Substitution trials on a nanobody against QueH

The target is epoxyqueuosine reductase QueH from Thermotoga maritima.

Target sequence: MGTVLIHVCCAPDLLTTIFHVRDAEFFFYNPNIQPLSEYEKRREAVDKVANHFSLNVRYGEYSTEEIRKWYTAVKDYKDLGEGSKRCERCISFLLERTAQEARKRGHESFSTTLLASPRKNLPMIENIGKTIEEKYGVKFFFKNFRKGGAYQEGVRLSKELGIYRQNYCGCVFSLLERREKHAEISRKRGHM

Starting nanobody, numbered sequentially rather than by an antibody scheme: EVQLVESGGGLVKPGGSLRLSCAASGRTFSKSINAWFRQAPGKEREFVSAILDVGFTLYADSVKGRFTISRDNAKNSLYLQMNSLRAEDTAVYYCAALGYDEGDDDDGIEDYWGQGTLVTVSS

The two are predicted to dock like this:
């Protein structure tokens, strides 16, 4: 546990995760988040949590080149919807980079705060993690981070600390899909 | 606050072309996703095209190869070049700035929409 590298998706899930694992290094790497303003909000929230709990957080690259790599990995599945093969490819991309970073820096294992998310398919993430473990020789540390009251504590701390809470998964495809559905998310200038 | 105003709509024959413009007033387009949506009478709003803050462009399959989105950050403007227009392209076209940060971190992120411009493709 003392040498695990944990991918951080967002501050709320980080708060839930540290209920179970605090003696770790954390890796905020999310080229999947669009637009830049959303990325900055999520990064700032993670930084606030890290400062409050004295966590060791490394901030991964968020550049046009990293975003291009992510886009190339998921674009062929863009129309399949949230929770589909698109999201499997997205998570696989993020965890592969996390495992590469863990190996480069001598960590014995890697994991992700996505295992704290109420909306993620944990068996699917476990399968992705095991596949990457075989490829890179870095153990995937699997745990249901929501259990043991952790989710409730994460929610409580999020409110106490005033933590930004995201309202979509982060990718442009999810964002556009949410905006396609209903007239009530239409013009701010006009009354609806 | 951002106000978006579309222009360039009108009546055009099948096979014709139009160029839609969207001018933003107030703050700039930066750090947001800029997009076009459309809504035909009696139908749900549908995605047409978007340009990401990093410059990648996206198109609905129904318009790919016929429409081209572009953005001029210096003029704070978004464009949609529509070629080879068809009757099924008839709709009100809306400009959007999605995921826009109003400034204060606690207020979150906002979406801004224009009032729309009508495109009619008819003989």

All structures and effects on binding come from a model and its scoring of the interface, not from measurement.

Trial 1. With F56->L in CDR2 and D107->S in CDR3, predicted affinity rises. F56 lies against target I67 and R68, whereas the smaller leucine sits against R68 and Y71, and binder F37 gains target L176. Position 107 has no lasting contact in either form. This suggests that leucine fits the target helix better, although neither substitution is tested alone. Both are carried forward.

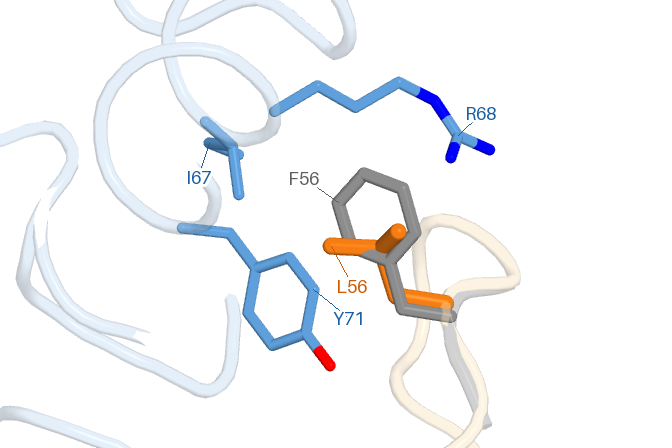
F56->L beside target I67, R68 and Y71, with the old side chain in gray, the new one in orange and target residues in blue. Here and below, any dashes link polar atoms that lie close in one sampled model; a bond that most other predictions lack is treated as absent in the text.

Trial 2. S32->D in CDR1 is inferior by the score to the best design so far and is dropped. Either residue only grazes target P35, but neighboring binder K31 loses its contact with target L36 and its backbone hydrogen bonds to S37. The aspartate may disturb how the loop sits, and new framework contacts with target E184 and I185 do not compensate.

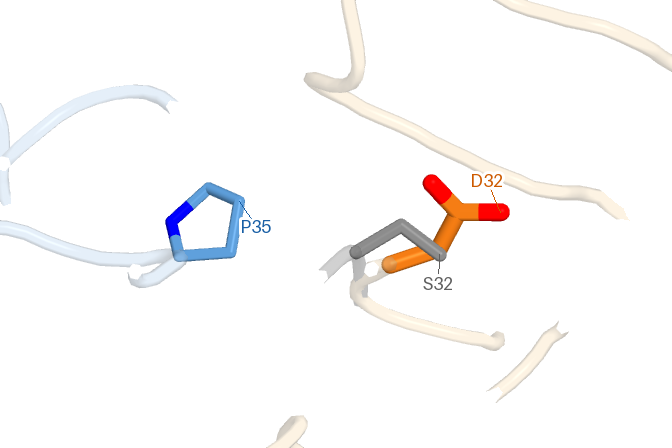
S32->D beside target P35.

Trial 3. L58->K in CDR2 is combined with D101->Y and D111->E in CDR3. Predicted affinity falls steeply, and none is kept. Beforehand, L58 rests on target Y71, V172 and F173, D111 forms a salt bridge with target R179, and D101 hardly reaches the target. The variant cannot be placed reliably, so its contacts are unknown. Putting a charged lysine into a hydrophobic patch is a plausible cause, but the effects cannot be separated.

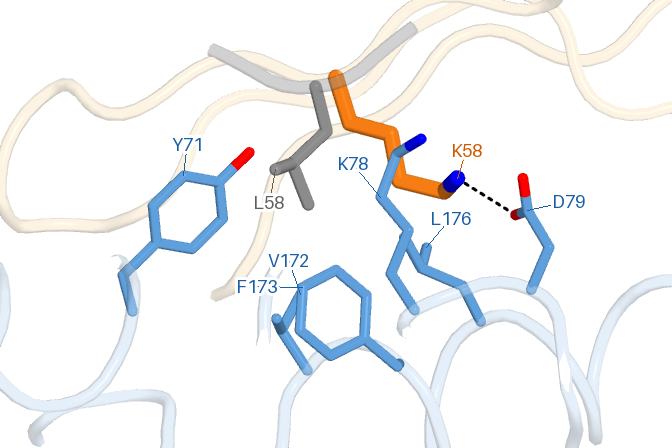
L58->K with target Y71, V172, F173 and L176.

Trial 4. After K31->H in CDR1 and I109->H in CDR3, predicted affinity probably falls, and the pair is set aside. K31 has backbone hydrogen bonds to target S37 and a salt bridge to E40, while H31 holds no stable contact. Binder position 109 moves from target K41 to S37 and E38, hydrogen bonding to the latter. The binder also shifts as a whole, which makes it hard to blame either histidine.

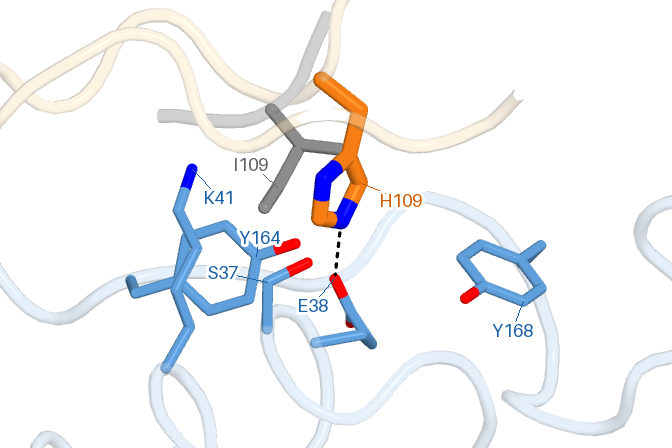
I109->H with target S37, E38, K41, Y164 and Y168.

Trial 5. K31->Q in CDR1 with L52->M in CDR2 leaves predicted affinity about the same, and neither is adopted. Methionine keeps the leucine's contacts with target Q34 and V172. Glutamine gives up the lysine's salt bridge and backbone hydrogen bonds and only brushes target S37. Either these bonds matter less than they appear to, or new contacts from binder R45 to target H182, E184 and I185 offset their loss.

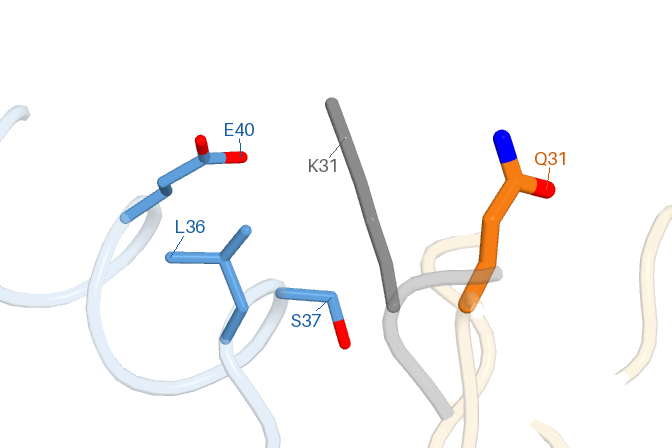
K31->Q with target L36, S37 and E40.

Trial 6. I33->Q in CDR1 scores about level with the best design so far and is not kept. Isoleucine touches target Q34, P35 and V172, and glutamine retains P35 and V172 while exchanging Q34 for L175. The binder's N-terminus gains contacts with the target's C-terminus, and binder D61 loses a salt bridge to target K78. The site appears to tolerate a flexible polar side chain of moderate size.

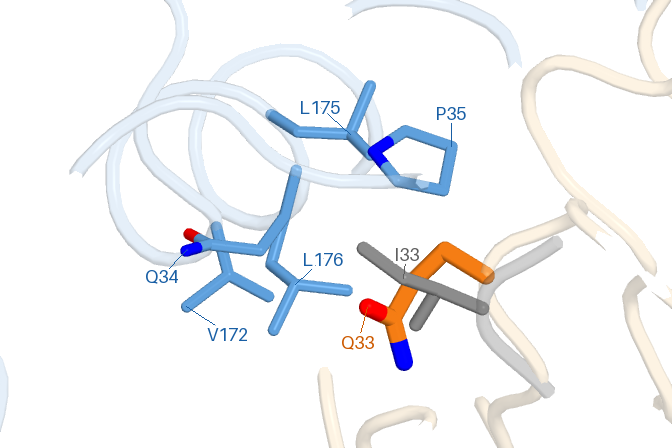
I33->Q with target Q34, P35, V172 and L175.

Trial 7. On substituting L52->E in CDR2, predicted affinity falls, so leucine stays. Leucine lies against target Q34 and V172, but glutamate loses V172 and scarcely meets Q34. Binder K31 also loses contacts along target L36, S37 and E40. Since methionine is tolerated in trial 5, the likely difficulty is a negative charge beside a partly nonpolar surface.

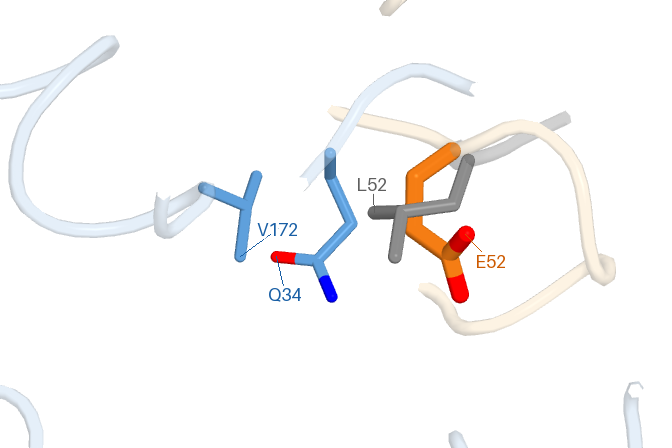
L52->E with target Q34 and V172.

Trial 8. I33->F in CDR1 is far inferior by the score and is discarded. The ring keeps the isoleucine's contacts with target Q34, P35 and V172 and adds L175. Elsewhere, however, binder K31 loses its main-chain pairing with target S37, and binder F37 loses target L176. A large, rigid ring may wedge the surrounding interface apart, so touching more of the target locally need not mean a better fit.

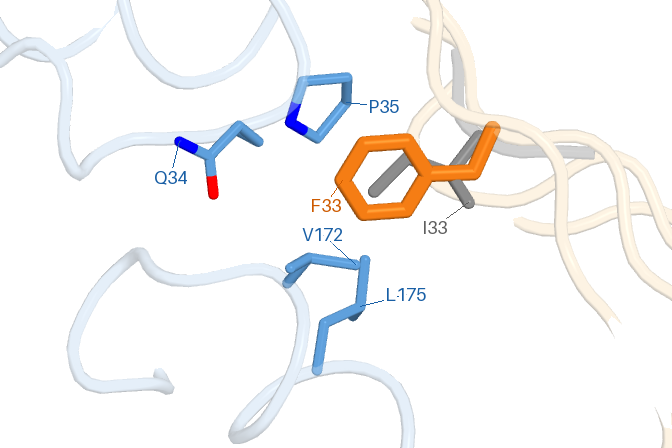
I33->F with target Q34, P35, V172 and L175.

Trial 9. With D53->H in CDR2, predicted affinity rises, and histidine is carried forward. Aspartate contacts target P35 and L36 and hydrogen bonds to the L36 backbone. Histidine instead lies against L36 and Y62. Binder K31 gains a main-chain hydrogen bond with target L36 while giving up one to S37, and binder L52 loses target V172. A largely neutral ring plausibly suits the leucine and tyrosine surface better than a carboxylate does.

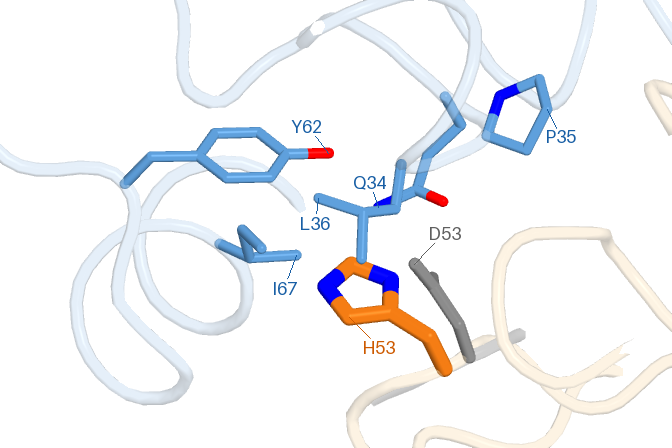
D53->H with target P35, L36 and Y62.

Trial 10. D105->Y and E110->L, both in CDR3, make no clear difference to predicted affinity and are not retained. Neither acidic residue has a persistent target contact, and nor does the new tyrosine. L110 reaches target R189 and G190, while binder K31 loses its main-chain pairing with target L36 and S37. Added contact with the target's C-terminal tail brings no net benefit here.

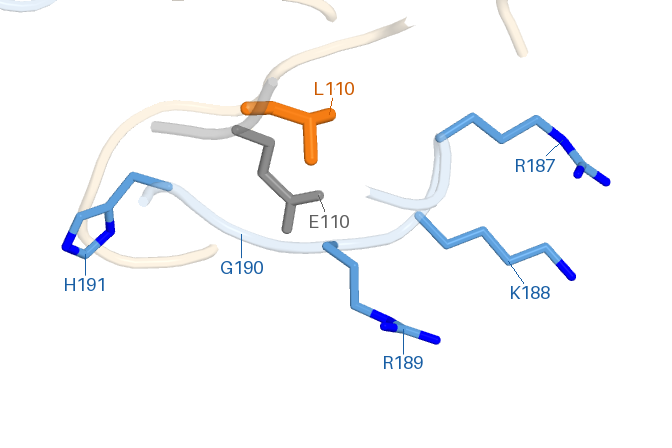
E110->L with target R187, K188, R189, G190 and H191.

Trial 11. I33->T in CDR1 joins D101->Y and I109->L in CDR3, and predicted affinity holds about steady. Binder position 33 trades target Q34 and P35 for L175. Y101 gains target K41, and L109 adds target E38 to the isoleucine's contacts with S37 and K41. Gains and losses may cancel, and the set is not carried forward. The tolerance of Y101 here points to position 58 or 111 as the source of trial 3's result.

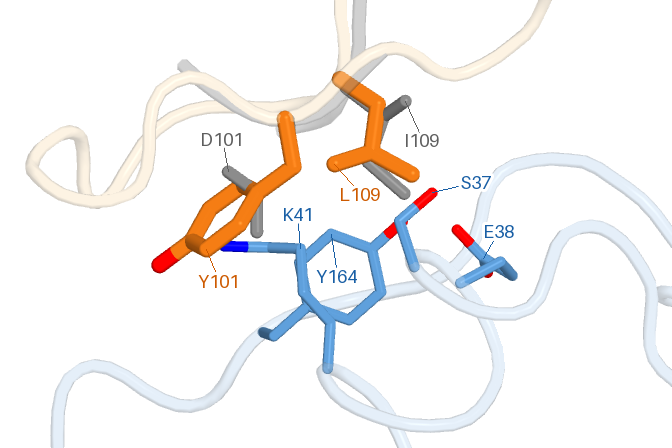
I109->L and D101->Y with target S37, E38, K41 and Y164.

Trial 12. The CDR2 pair H53->Y and L58->M proves inferior by the score and is dropped. Tyrosine keeps target L36 but loses the histidine's contact with Y62. Methionine covers target Y71, V172 and F173, as leucine does, and adds L176. Binder K31 loses its main-chain pairing and its salt bridge to target E40. The larger ring at 53 may fit poorly, though a cost from methionine cannot be excluded.

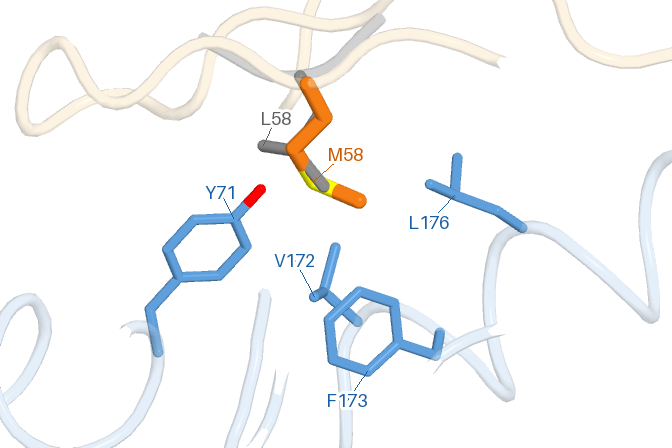
L58->M with target Y71, V172, F173 and L176.

Trial 13. With S107->Q and D111->Q in CDR3, predicted affinity falls, and neither is kept. Position 107 goes from no lasting contact to skimming target K41 and R189. Q111 hydrogen bonds to target R179 and reaches S186, but cannot form the aspartate's salt bridge to R179. Losing that charge pair is a reasonable explanation, although binder K31 also loses its main-chain pairing.

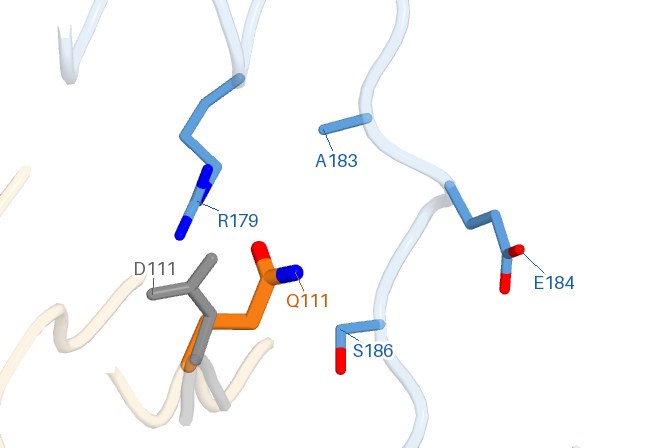
D111->Q with target R179, A183, E184 and S186.

Trial 14. V54->I in CDR2, together with I109->L and E110->L in CDR3, is slightly superior by the score, and all three are carried forward. I54 meets target T64 and I67, as valine does, with a little more nonpolar bulk. L109 again adds target E38, position 110 now just grazes target R187, and binder K31 regains a backbone hydrogen bond to target S37. Each leucine has appeared in a neutral combination, so the gain could come from I54 or from small effects adding up.

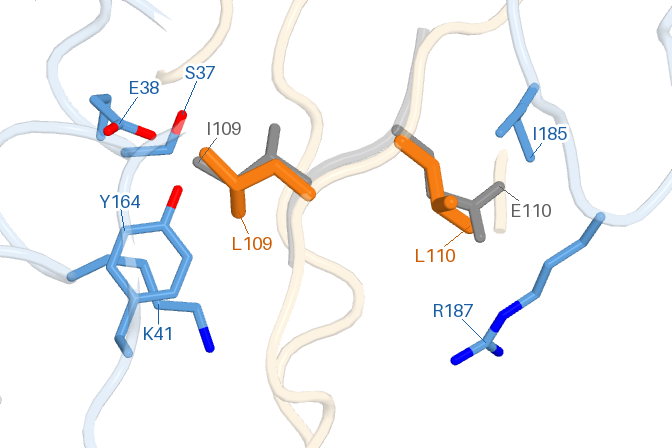
I109->L and E110->L with target S37, E38, K41 and R187.

Trial 15. T57->M in CDR2 leaves predicted affinity essentially unchanged, and threonine stays. Neither side chain engages the target consistently, although binder L56 and L58 on either side do. Position 57 probably points away from the interface. New contacts from binder Q3 to target M192 bring no evident advantage.

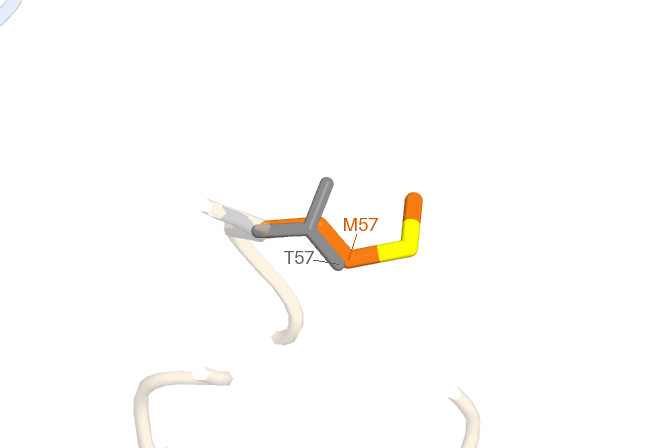
T57->M, with no target residue near enough to be drawn.

Trial 16. I54->Q in CDR2 roughly ties with the best design so far and is not adopted. Glutamine preserves the contacts with target T64 and I67 and adds hydrogen bonds to Q34 and Y62. Meanwhile, binder I33 loses target Q34 and V172, and binder F37 loses target L176. The new bonds may only repay that lost packing and the cost of removing water from the amide.

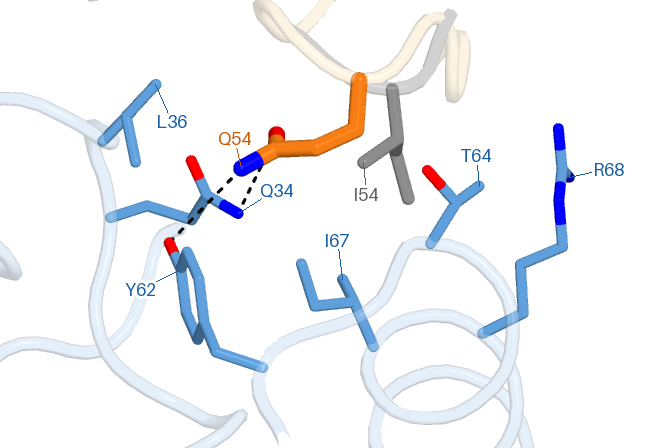
I54->Q with target Q34, Y62, T64 and I67.

Trial 17. K31->I, L52->N and D101->A alter all three CDRs, and predicted affinity is little changed. I31 loses the lysine's bonds to target L36, S37 and E40. N52 stays against target Q34 and adds a hydrogen bond to it. A101 gives up a salt bridge with target K41 but also removes a negative charge near E40. These effects may balance, and none of the substitutions is kept. The tolerance of asparagine suggests that charge, more than polarity, is the problem in trial 7.

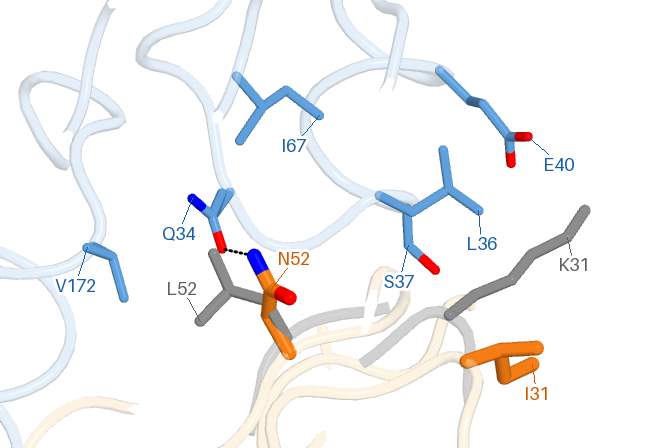
K31->I and L52->N with target Q34, L36, S37, E40 and V172.

The best design overall comes from trial 14 and is far superior to the start by the score, with a confidently predicted interface. It carries D53->H, V54->I, F56->L, D107->S, I109->L and E110->L.

Final sequence: EVQLVESGGGLVKPGGSLRLSCAASGRTFSKSINAWFRQAPGKEREFVSAILHIGLTLYADSVKGRFTISRDNAKNSLYLQMNSLRAEDTAVYYCAALGYDEGDDDSGLLDYWGQGTLVTVSS

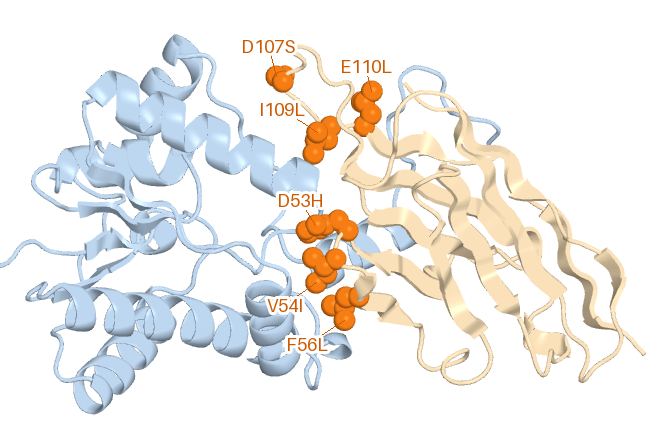
The final complex, with the target in pale blue, the binder in pale orange and side chains that differ from the start as orange spheres.

Against QueH, the predictions favor an uncharged, largely hydrophobic CDR2 face. Binder H53 sits on target L36 and Y62, I54 on T64 and I67, L56 on Y71, and L58 on Y71, V172 and F173. Histidine at 53 is the only gain isolated by a single substitution, and position 54 accepts glutamine as well as an aliphatic residue.

They also favor keeping binder D111 paired with target R179, on the helix that framework F37, F47 and W113 cover. Around target Q34 to K41, the preferred design has a modestly sized side chain at binder position 33 and an aliphatic one at 109. Binder K31 bonds to this stretch, and its contacts loosen in several inferior designs, yet it can be replaced without net cost in some combinations.

The predictions disfavor phenylalanine at binder position 33, aspartate at 32 and glutamate at 52. Combined substitutions also argue, less directly, against lysine at 58, tyrosine at 53 and replacing D111. Extra contacts with the target's C-terminal tail recur in neutral and inferior designs and are a poor guide to predicted affinity.